Interviewer: The target is holo-[acyl-carrier-protein] synthase from an unclassified Mycolicibacterium.

Target sequence: MTELVPPPGYRIRTGCDIVAVAEVEQSIARFGDRYLRRVFTPGELSYSDGPDRAARLAARFAAKEAVIKAFAEPSAAFGFFDVEVETVGSVPRLVFRGTAARLAAEQGWVSSSVSLTHAPCHAAAMVAASCVESPRSTNG

Starting nanobody, numbered sequentially along the chain: QVQLVESGGALVQPGGSLRLSCAASGFTLRSVLTRWYRQAPGKEREWVAGMLAGGTGTSYEDSVKGRFTISRDDARNTVYLQMNSLKPEDTAVYYCNVAMPRNYWGQGTQVTVSS

Backbone model:
């Protein structure tokens, strides 16, 4: 294979983001539970509880931003809960609501994958999605 | 062999309810993006609702939000469209759609909402 090419009829969308852990720490220090409940779902808060909580939350924030970048739709407005990182058996996966669910359906997202990582000062996420063409945009 | 079979279309009065079914064979519905479309006489086919693979989200066209619900029964490999508070404007042939990556369509089921 001389280039990375998806199977015929599929398109790949990607996004990534890096978040400074200190920014999450500062938001928690300044706004407390108000910040946490505004930005993160109960599942994200529960999973991130314990050691390295700010770094794990920073990774979830980075995943939300990475998904937004993968949509590449600058006119769309997203809520923080439009993208949730759900962990099933130690494997993260994406759940979509609101605008994110609508765009994923419109853009033909048939699968997506997320990878999260963190270090003491930064956290990062990478998102990839396999997409098919919309019948309306391609006439079939 | 990929097949989609819609059923449940009927003539109903305004305000009524219907549930459409789309039975799939030859693949697992949970693994794909599933959509409902509709086409009224003389109009272009329009998207109505979508269900993302793996139960990762649902979405609806603005005019049906709060009235229509898409759902899936994994054991029966069937996707549903529950339509409540039906209006004459909902009159159309309803199609289910999957793409893998070619689009597959059912034959459609007629919904008529008549005063």
């Amino acid at each position: 294979m001389t280039e990375l090419v998806p199977p015929p009829g599929y398109r790949i969308r990607t996004g990534c983001d890096i978040v400074a852990v200190a920014e999450v720490e500062q938001s928690i220090a300044r706004f407390g539970d108000r910040y946490l409940r505004r930005v993160f779902t109960p599942g994200e808060l529960s999973y991130s509880d314990g050691p390295d909580r700010a770094a794990r939350l920073a990774a979830r924030f980075a995943a939300k931003e990475a998904v937004i970048k993968a949509f590449a739709e600058p006119s769309a407005a997203f809520g923080f809960f439009d993208v949730e990182v759900e962990t099933v058996g130690s494997v993260p996966r994406l759940v979509f609501r609101g605008t994110a669910a609508r765009l994923a359906a419109e853009q033909g997202w048939v699968s997506s994958s997320v990878s999260l990582t963190h270090a003491p000062c930064h956290a990062a996420a990478m998102v990839a999605a396999s997409c098919v063409e919309s019948p309306r945009s391609t006439n079939g | 062999q990929v097949q989609l079979v819609e059923s449940g279309g009927a003539l109903v009065q305004p305000g009524g309810s219907l549930r459409l079914s789309c039975a799939a064979s030859g693949f697992t519905l949970r693994s794909v993006l599933t959509r409902w479309y509709r086409q009224a006489p003389g109009k272009e086919r329009e998207w109505v609702a979508g269900m993302l693979a793996g139960g990762t989200g649902t979405s609806y066209e603005d005019s049906v939000k709060g009235r229509f619900t898409i759902s899936r029964d994994d054991a029966r490999n069937t996707v549903y469209l529950q339509m409540n508070s039906l209006k004459p404007e909902d009159t159309a042939v309803y199609y289910c759609n999957v793409a893998m990556p070619r689009n597959y369509w059912g034959q459609g089921t007629q919904v008529t909402v008549s005063s």

All structures and outcomes here are computed, not measured in an experiment.

What happens with P101R, in the binder's CDR3?

Designer: It gives a large predicted gain. Pro101 rests against the target's Gly9, Tyr10 and Val132, whereas the arginine only grazes Val132. Meanwhile the binder's Asn103 picks up a hydrogen bond to the backbone of the target's Glu133. Removing the rigid proline may let CDR3 settle into a better position, so the benefit is probably indirect. This mutant becomes the parent sequence.

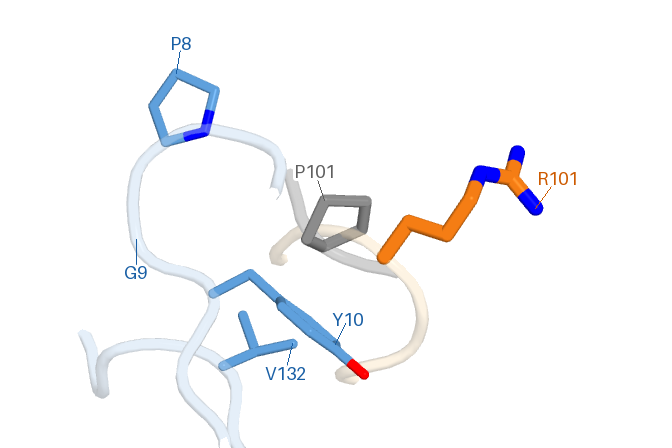
P101R beside the target's Pro8, Gly9, Tyr10 and Val132, with the old side chain in gray, the new one in orange and target residues in blue. Each close-up shows one of several predicted models, with close polar atoms joined by dashes; the text goes by what most predictions agree on, which may be fewer bonds.

Interviewer: How about L52I in CDR2 together with R102S in CDR3?

Designer: The pair comes out far behind in the prediction. In the parent, Leu52 nestles against the target's Phe96, Ala104 and Ala105, a hydrophobic patch spanning a strand and a helix, while the binder's Arg102 brushes the target's Val132. The mutant has no reliable docking position. Isoleucine branches closer to the backbone and may fit the patch poorly, but with two mutations I can't assign the loss to either.

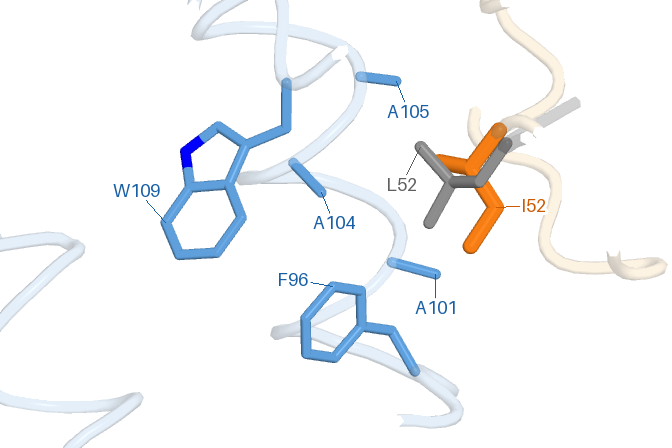
L52I with the target's Phe96, Ala101, Ala104, Ala105 and Trp109.

Interviewer: What does R35M do in CDR1?

Designer: It causes a large predicted loss. Arg35 hydrogen-bonds to the target's Ser134 and to the backbone of its Ala105. Methionine is long too, but has no side-chain hydrogen-bond donor. The nanobody is modelled in a different pose, with Met35 against the target's Phe31, which suggests that the arginine's bonds help fix the original placement.

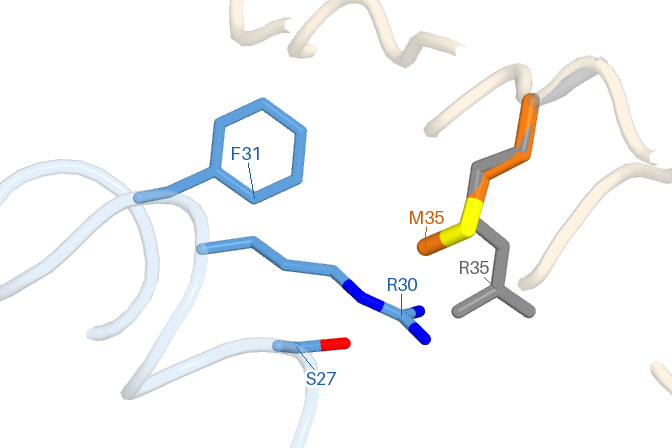
R35M near the target's Ser27, Arg30 and Phe31, with the old binder laid onto the new pose.

Interviewer: And A99P, in CDR3?

Designer: That mutant is expected to be a much weaker binder. Ala99 lightly touches the target's Val110 and Val132, and proline presses more closely against both, so the contacts don't explain the loss. Proline also restricts the backbone and removes its amide hydrogen, which may disturb the base of the loop.

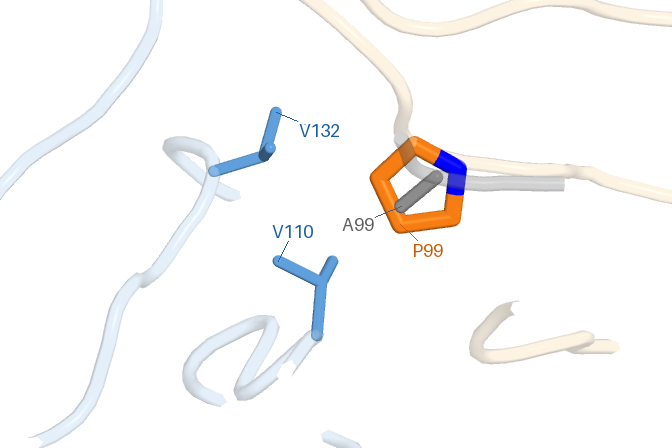
A99P next to the target's Val110 and Val132.

Interviewer: What about L52F on its own?

Designer: The predicted loss is large. Leucine's contacts with the target's Phe96, Ala104 and Ala105 give way to a complex that can't be modelled with confidence. Phenylalanine is also hydrophobic, but its broad, flat ring is probably the wrong shape for that space.

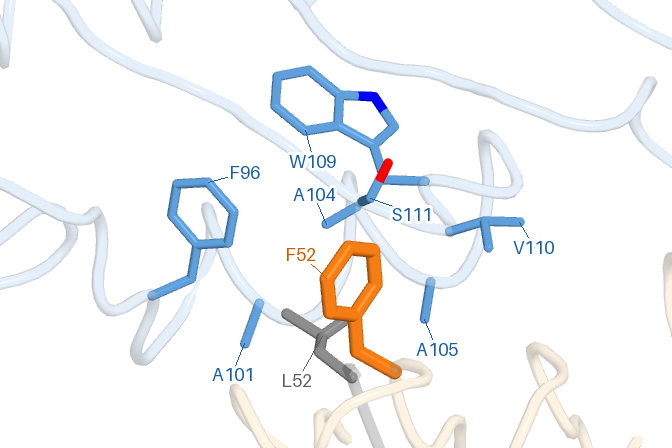
L52F among the target's Phe96, Ala101, Ala104, Ala105 and Trp109.

Interviewer: How does S59E fare, in CDR2?

Designer: It falls far behind in the prediction. Ser59 lies against Ala101 and Arg102 on the target's helix. A glutamate might seem a natural partner for that arginine, yet no dependable pose emerges. I infer that the site is too tight for a longer, charged side chain.

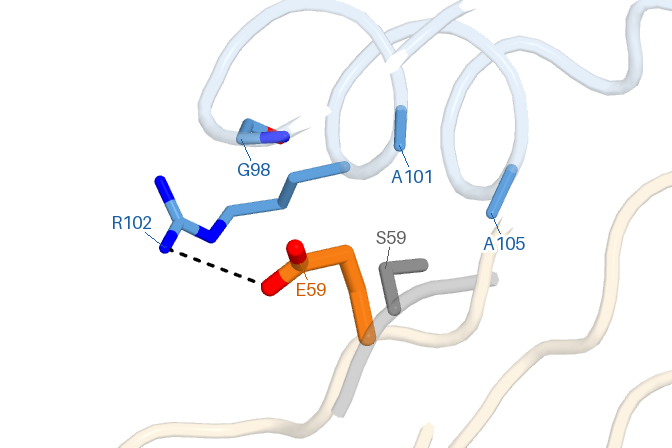
S59E by the target's Gly98, Ala101, Arg102 and Ala105.

Interviewer: Suppose R35L is combined with S59V?

Designer: Together they bring a large predicted loss, and the binder's placement becomes uncertain. Leucine can't make Arg35's hydrogen bonds to the target's Ala105 and Ser134. Valine puts a branched, nonpolar group where Ser59 meets the target's Ala101 and Arg102. Either mutation could be responsible, or both.

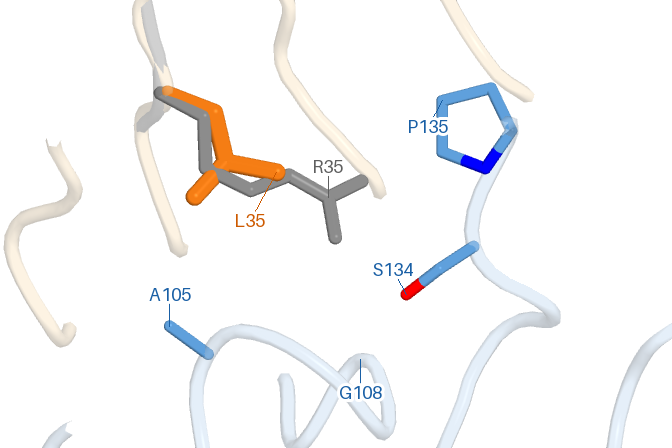
R35L with the target's Ala105, Gly108, Ser134 and Pro135, the mutant laid onto the earlier design's pose.

Interviewer: What is the result for L52V?

Designer: A much weaker binder is expected, again without a trustworthy pose. Valine is shorter than leucine and may not reach across the target's Phe96, Ala104 and Ala105. Since the larger phenylalanine also loses, this patch seems to select for shape as well as hydrophobicity.

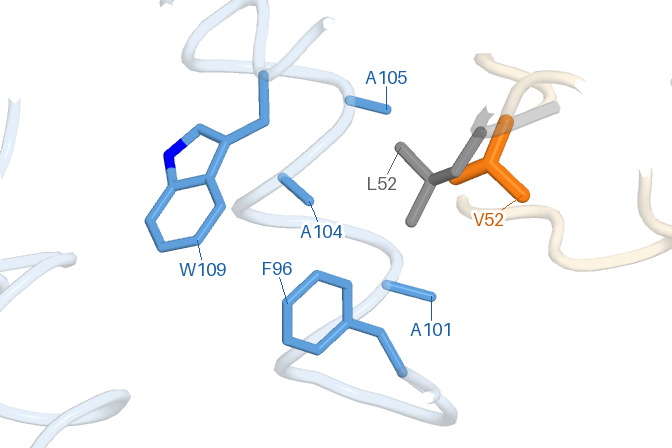
L52V facing the target's Phe96, Ala101, Ala104, Ala105 and Trp109.

Interviewer: What comes of T58P, in CDR2?

Designer: A large predicted loss. Thr58 only skims the target's Ala101, and proline makes no consistent contact, but the effects spread further. The binder's Gly54 loses its backbone hydrogen bond to the target's Arg93, and Thr56 loses its backbone pairing with the target's Phe96. Even the binder's Asn103 comes away from the target's Pro135. Proline probably distorts the stretch of CDR2 that lines up with the target's strand.

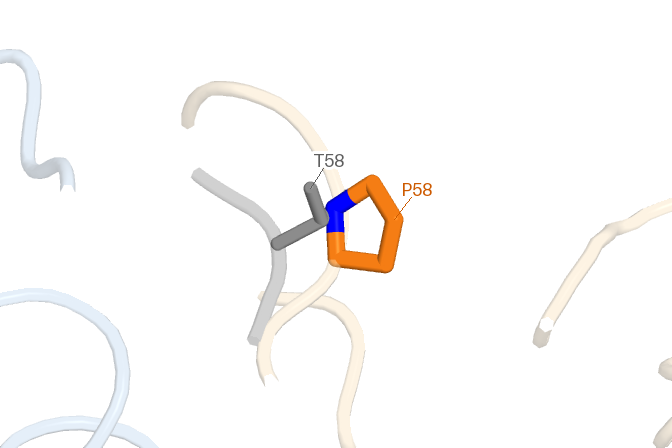
T58P, with no target residue close enough to be drawn.

Interviewer: And the neighboring mutation, G57I?

Designer: It ends up far behind in the prediction. Gly57 makes slight contact with the target's Phe96, and with isoleucine there the model finds no convincing arrangement. Glycine takes almost no room and allows backbone angles that other residues resist. Either property could matter so close to the paired backbones.

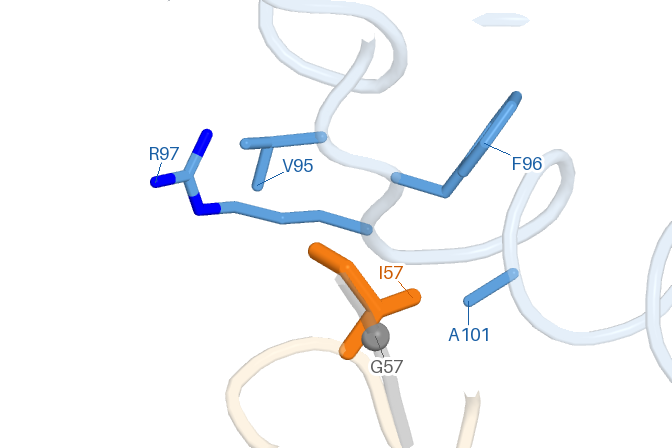
G57I near the target's Val95, Phe96, Arg97 and Ala101, the mutant laid onto the earlier design's pose.

Interviewer: What does T58I do?

Designer: It comes out ahead in the prediction and becomes the parent sequence, keeping P101R. Threonine and isoleucine both just brush the target's Ala101, so the contacts don't account for the gain. Isoleucine suits an extended backbone and, unlike proline, keeps the amide hydrogen, so it may steady this part of CDR2.

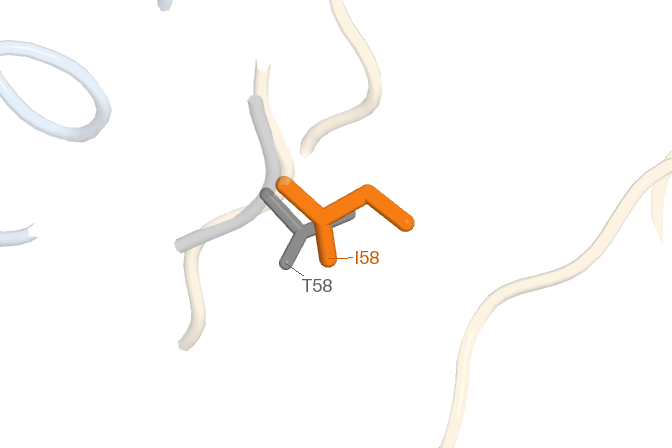
T58I, with no target residue near enough to appear.

Interviewer: How about T56S, also in CDR2?

Designer: The prediction is essentially unchanged, so the parent keeps Thr56. Serine makes the same backbone-to-backbone hydrogen bond with the target's Phe96. That bond doesn't involve the side chain, which may be why threonine's methyl group is dispensable.

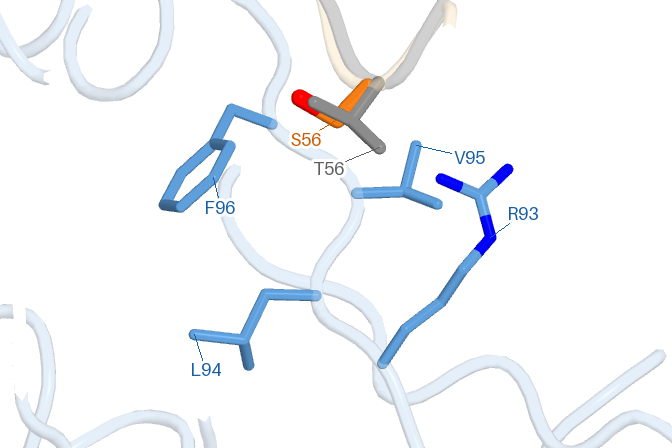
T56S alongside the target's Arg93, Leu94, Val95 and Phe96.

Interviewer: What about N97H, at the start of CDR3?

Designer: It gives a predicted loss. Asn97 is only marginally in touch with the target's Pro135, while histidine lies firmly against it. The added contact doesn't explain the result, though the bulkier ring may crowd the binder's neighboring residues.

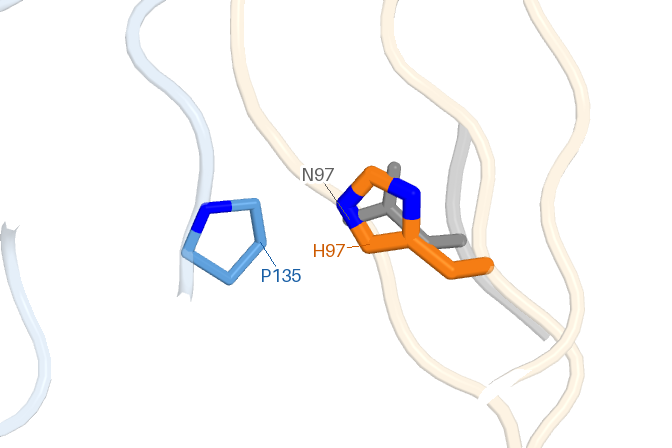
N97H beside the target's Pro135.

Interviewer: How does G57M turn out?

Designer: It is expected to be a far weaker binder. In place of glycine's light contact with the target's Phe96, there is no well-defined complex. Flexible methionine loses just as branched isoleucine does, which suggests that the trouble is added bulk or the loss of glycine's backbone freedom.

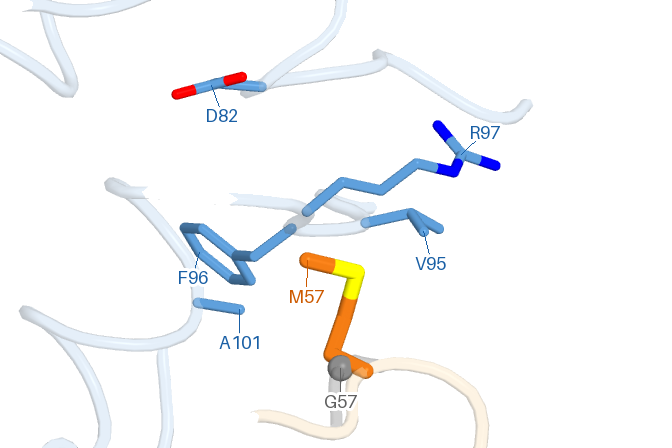
G57M near the target's Asp82, Val95, Phe96, Arg97 and Ala101, the mutant laid onto the earlier design's pose.

Interviewer: What happens with L33F, in CDR1?

Designer: There is a large predicted loss. Leu33 fits against the target's Ala105, Gly108 and Val110, where the helix gives way to a loop and a strand. With phenylalanine, the binder can't be placed reliably. Those small target residues probably allow a close approach that a rigid ring obstructs.

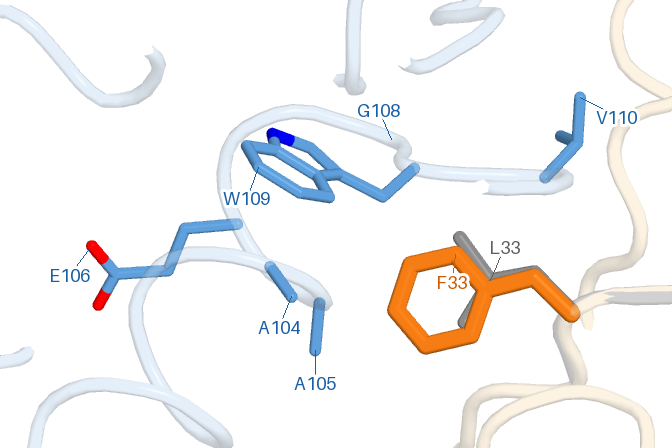
L33F with the target's Ala104, Ala105, Glu106, Gly108, Trp109 and Val110, the mutant laid onto the earlier design's pose.

Interviewer: And G54N with G55D, in CDR2?

Designer: They yield a predicted gain, and both join the parent sequence. Asn54 keeps the backbone hydrogen bond that Gly54 makes to the target's Arg93. Gly55 has no lasting target contact, but Asp55 lightly touches that arginine. Its negative charge may complement the arginine's positive one, and replacing two glycines may stiffen the turn. Neither mutation appears alone, so the credit belongs to the pair.

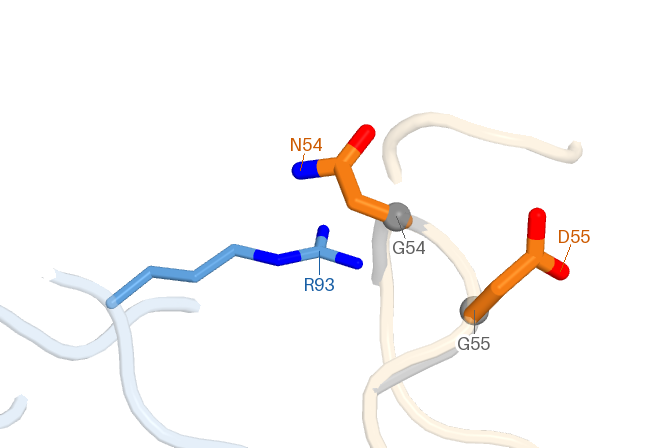
G54N and G55D near the target's Arg93.

Interviewer: What does R35G do?

Designer: It lands far behind in the prediction, with no secure pose. Glycine removes the whole side chain that hydrogen-bonds to the target's Ala105 backbone and Ser134. Methionine, leucine and glycine all lack those donors, and every mutant carrying one loses heavily, although the leucine comes with a second mutation. That points to arginine's polar tip as an anchor.

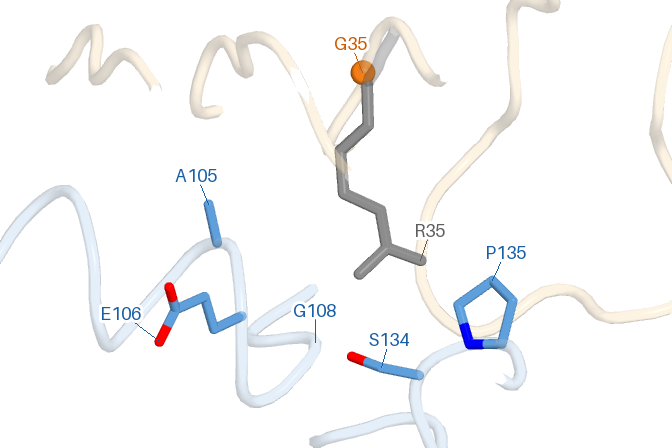
R35G with the target's Ala105, Glu106, Gly108, Ser134 and Pro135, the mutant laid onto the earlier design's pose.

Interviewer: How does T56H compare with the parent?

Designer: It is expected to be a weaker binder. Thr56 now leans on the target's Arg93 as well as pairing with the Phe96 backbone. Histidine keeps both interactions, adds hydrogen bonds to the target's Arg93 and Leu94 backbone, and rests against Phe96. Those contacts don't explain a loss. Perhaps fitting the ring costs more in strain or displaced water than it returns, which would agree with little serine being tolerated.

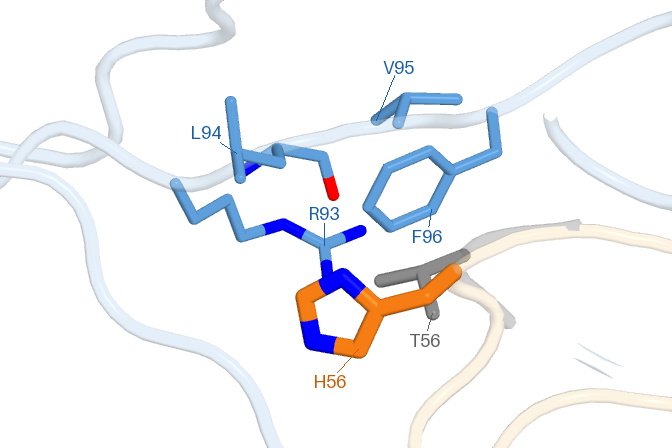
T56H alongside the target's Arg93, Leu94, Val95 and Phe96.

Interviewer: Which design is best overall?

Designer: The one carrying G54N, G55D, T58I and P101R. It comes out far ahead of the starting nanobody in the prediction, and its interface is modelled with confidence.

Final sequence: QVQLVESGGALVQPGGSLRLSCAASGFTLRSVLTRWYRQAPGKEREWVAGMLANDTGISYEDSVKGRFTISRDDARNTVYLQMNSLKPEDTAVYYCNVAMRRNYWGQGTQVTVSS

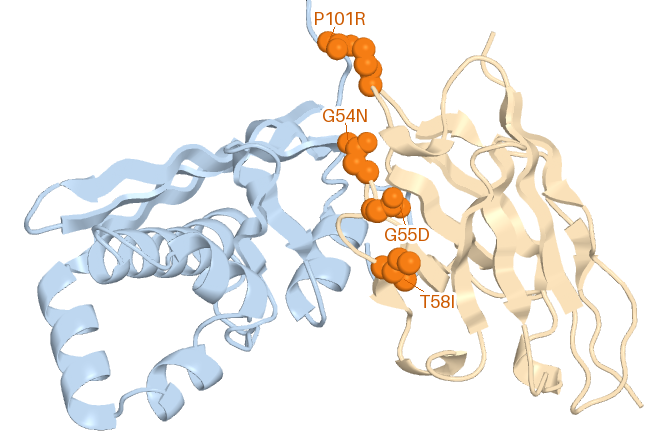
The whole final complex, with the target in pale blue, the binder in pale orange and the side chains that differ from the start as orange spheres.

Interviewer: What does this target want from a binder?

Designer: The predictions favor leucines at binder positions 33 and 52, covering the hydrophobic surface around the target's Ala105. They also favor arginine at 35, hydrogen-bonding to the Ala105 backbone and Ser134.

In CDR2, they favor a backbone that can bond to the target's Arg93 and Phe96, with asparagine and aspartate together at 54 and 55, threonine or serine at 56, glycine at 57 and isoleucine at 58. A small serine suits 59, where in the final design it hydrogen-bonds to the backbone of the target's Ala101.

In CDR3, arginine is preferred to proline at 101, with the binder's Asn103 bonding to the target's Glu133 backbone. Asn103 and the framework's Tyr37 and Trp105 gather around the target's Pro135, and the binder's Trp47 rests on the target's Arg102 and Ala105, though none of these binder positions is varied here.

The predictions argue against phenylalanine at 33 or 52, valine at 52, removing the donors at 35, bulk at 57, glutamate at 59 and proline at 58 or 99. Histidine at 56 or 97 adds contact yet comes out behind, so the models appear to reward preserving the fit more than simply touching more of the target.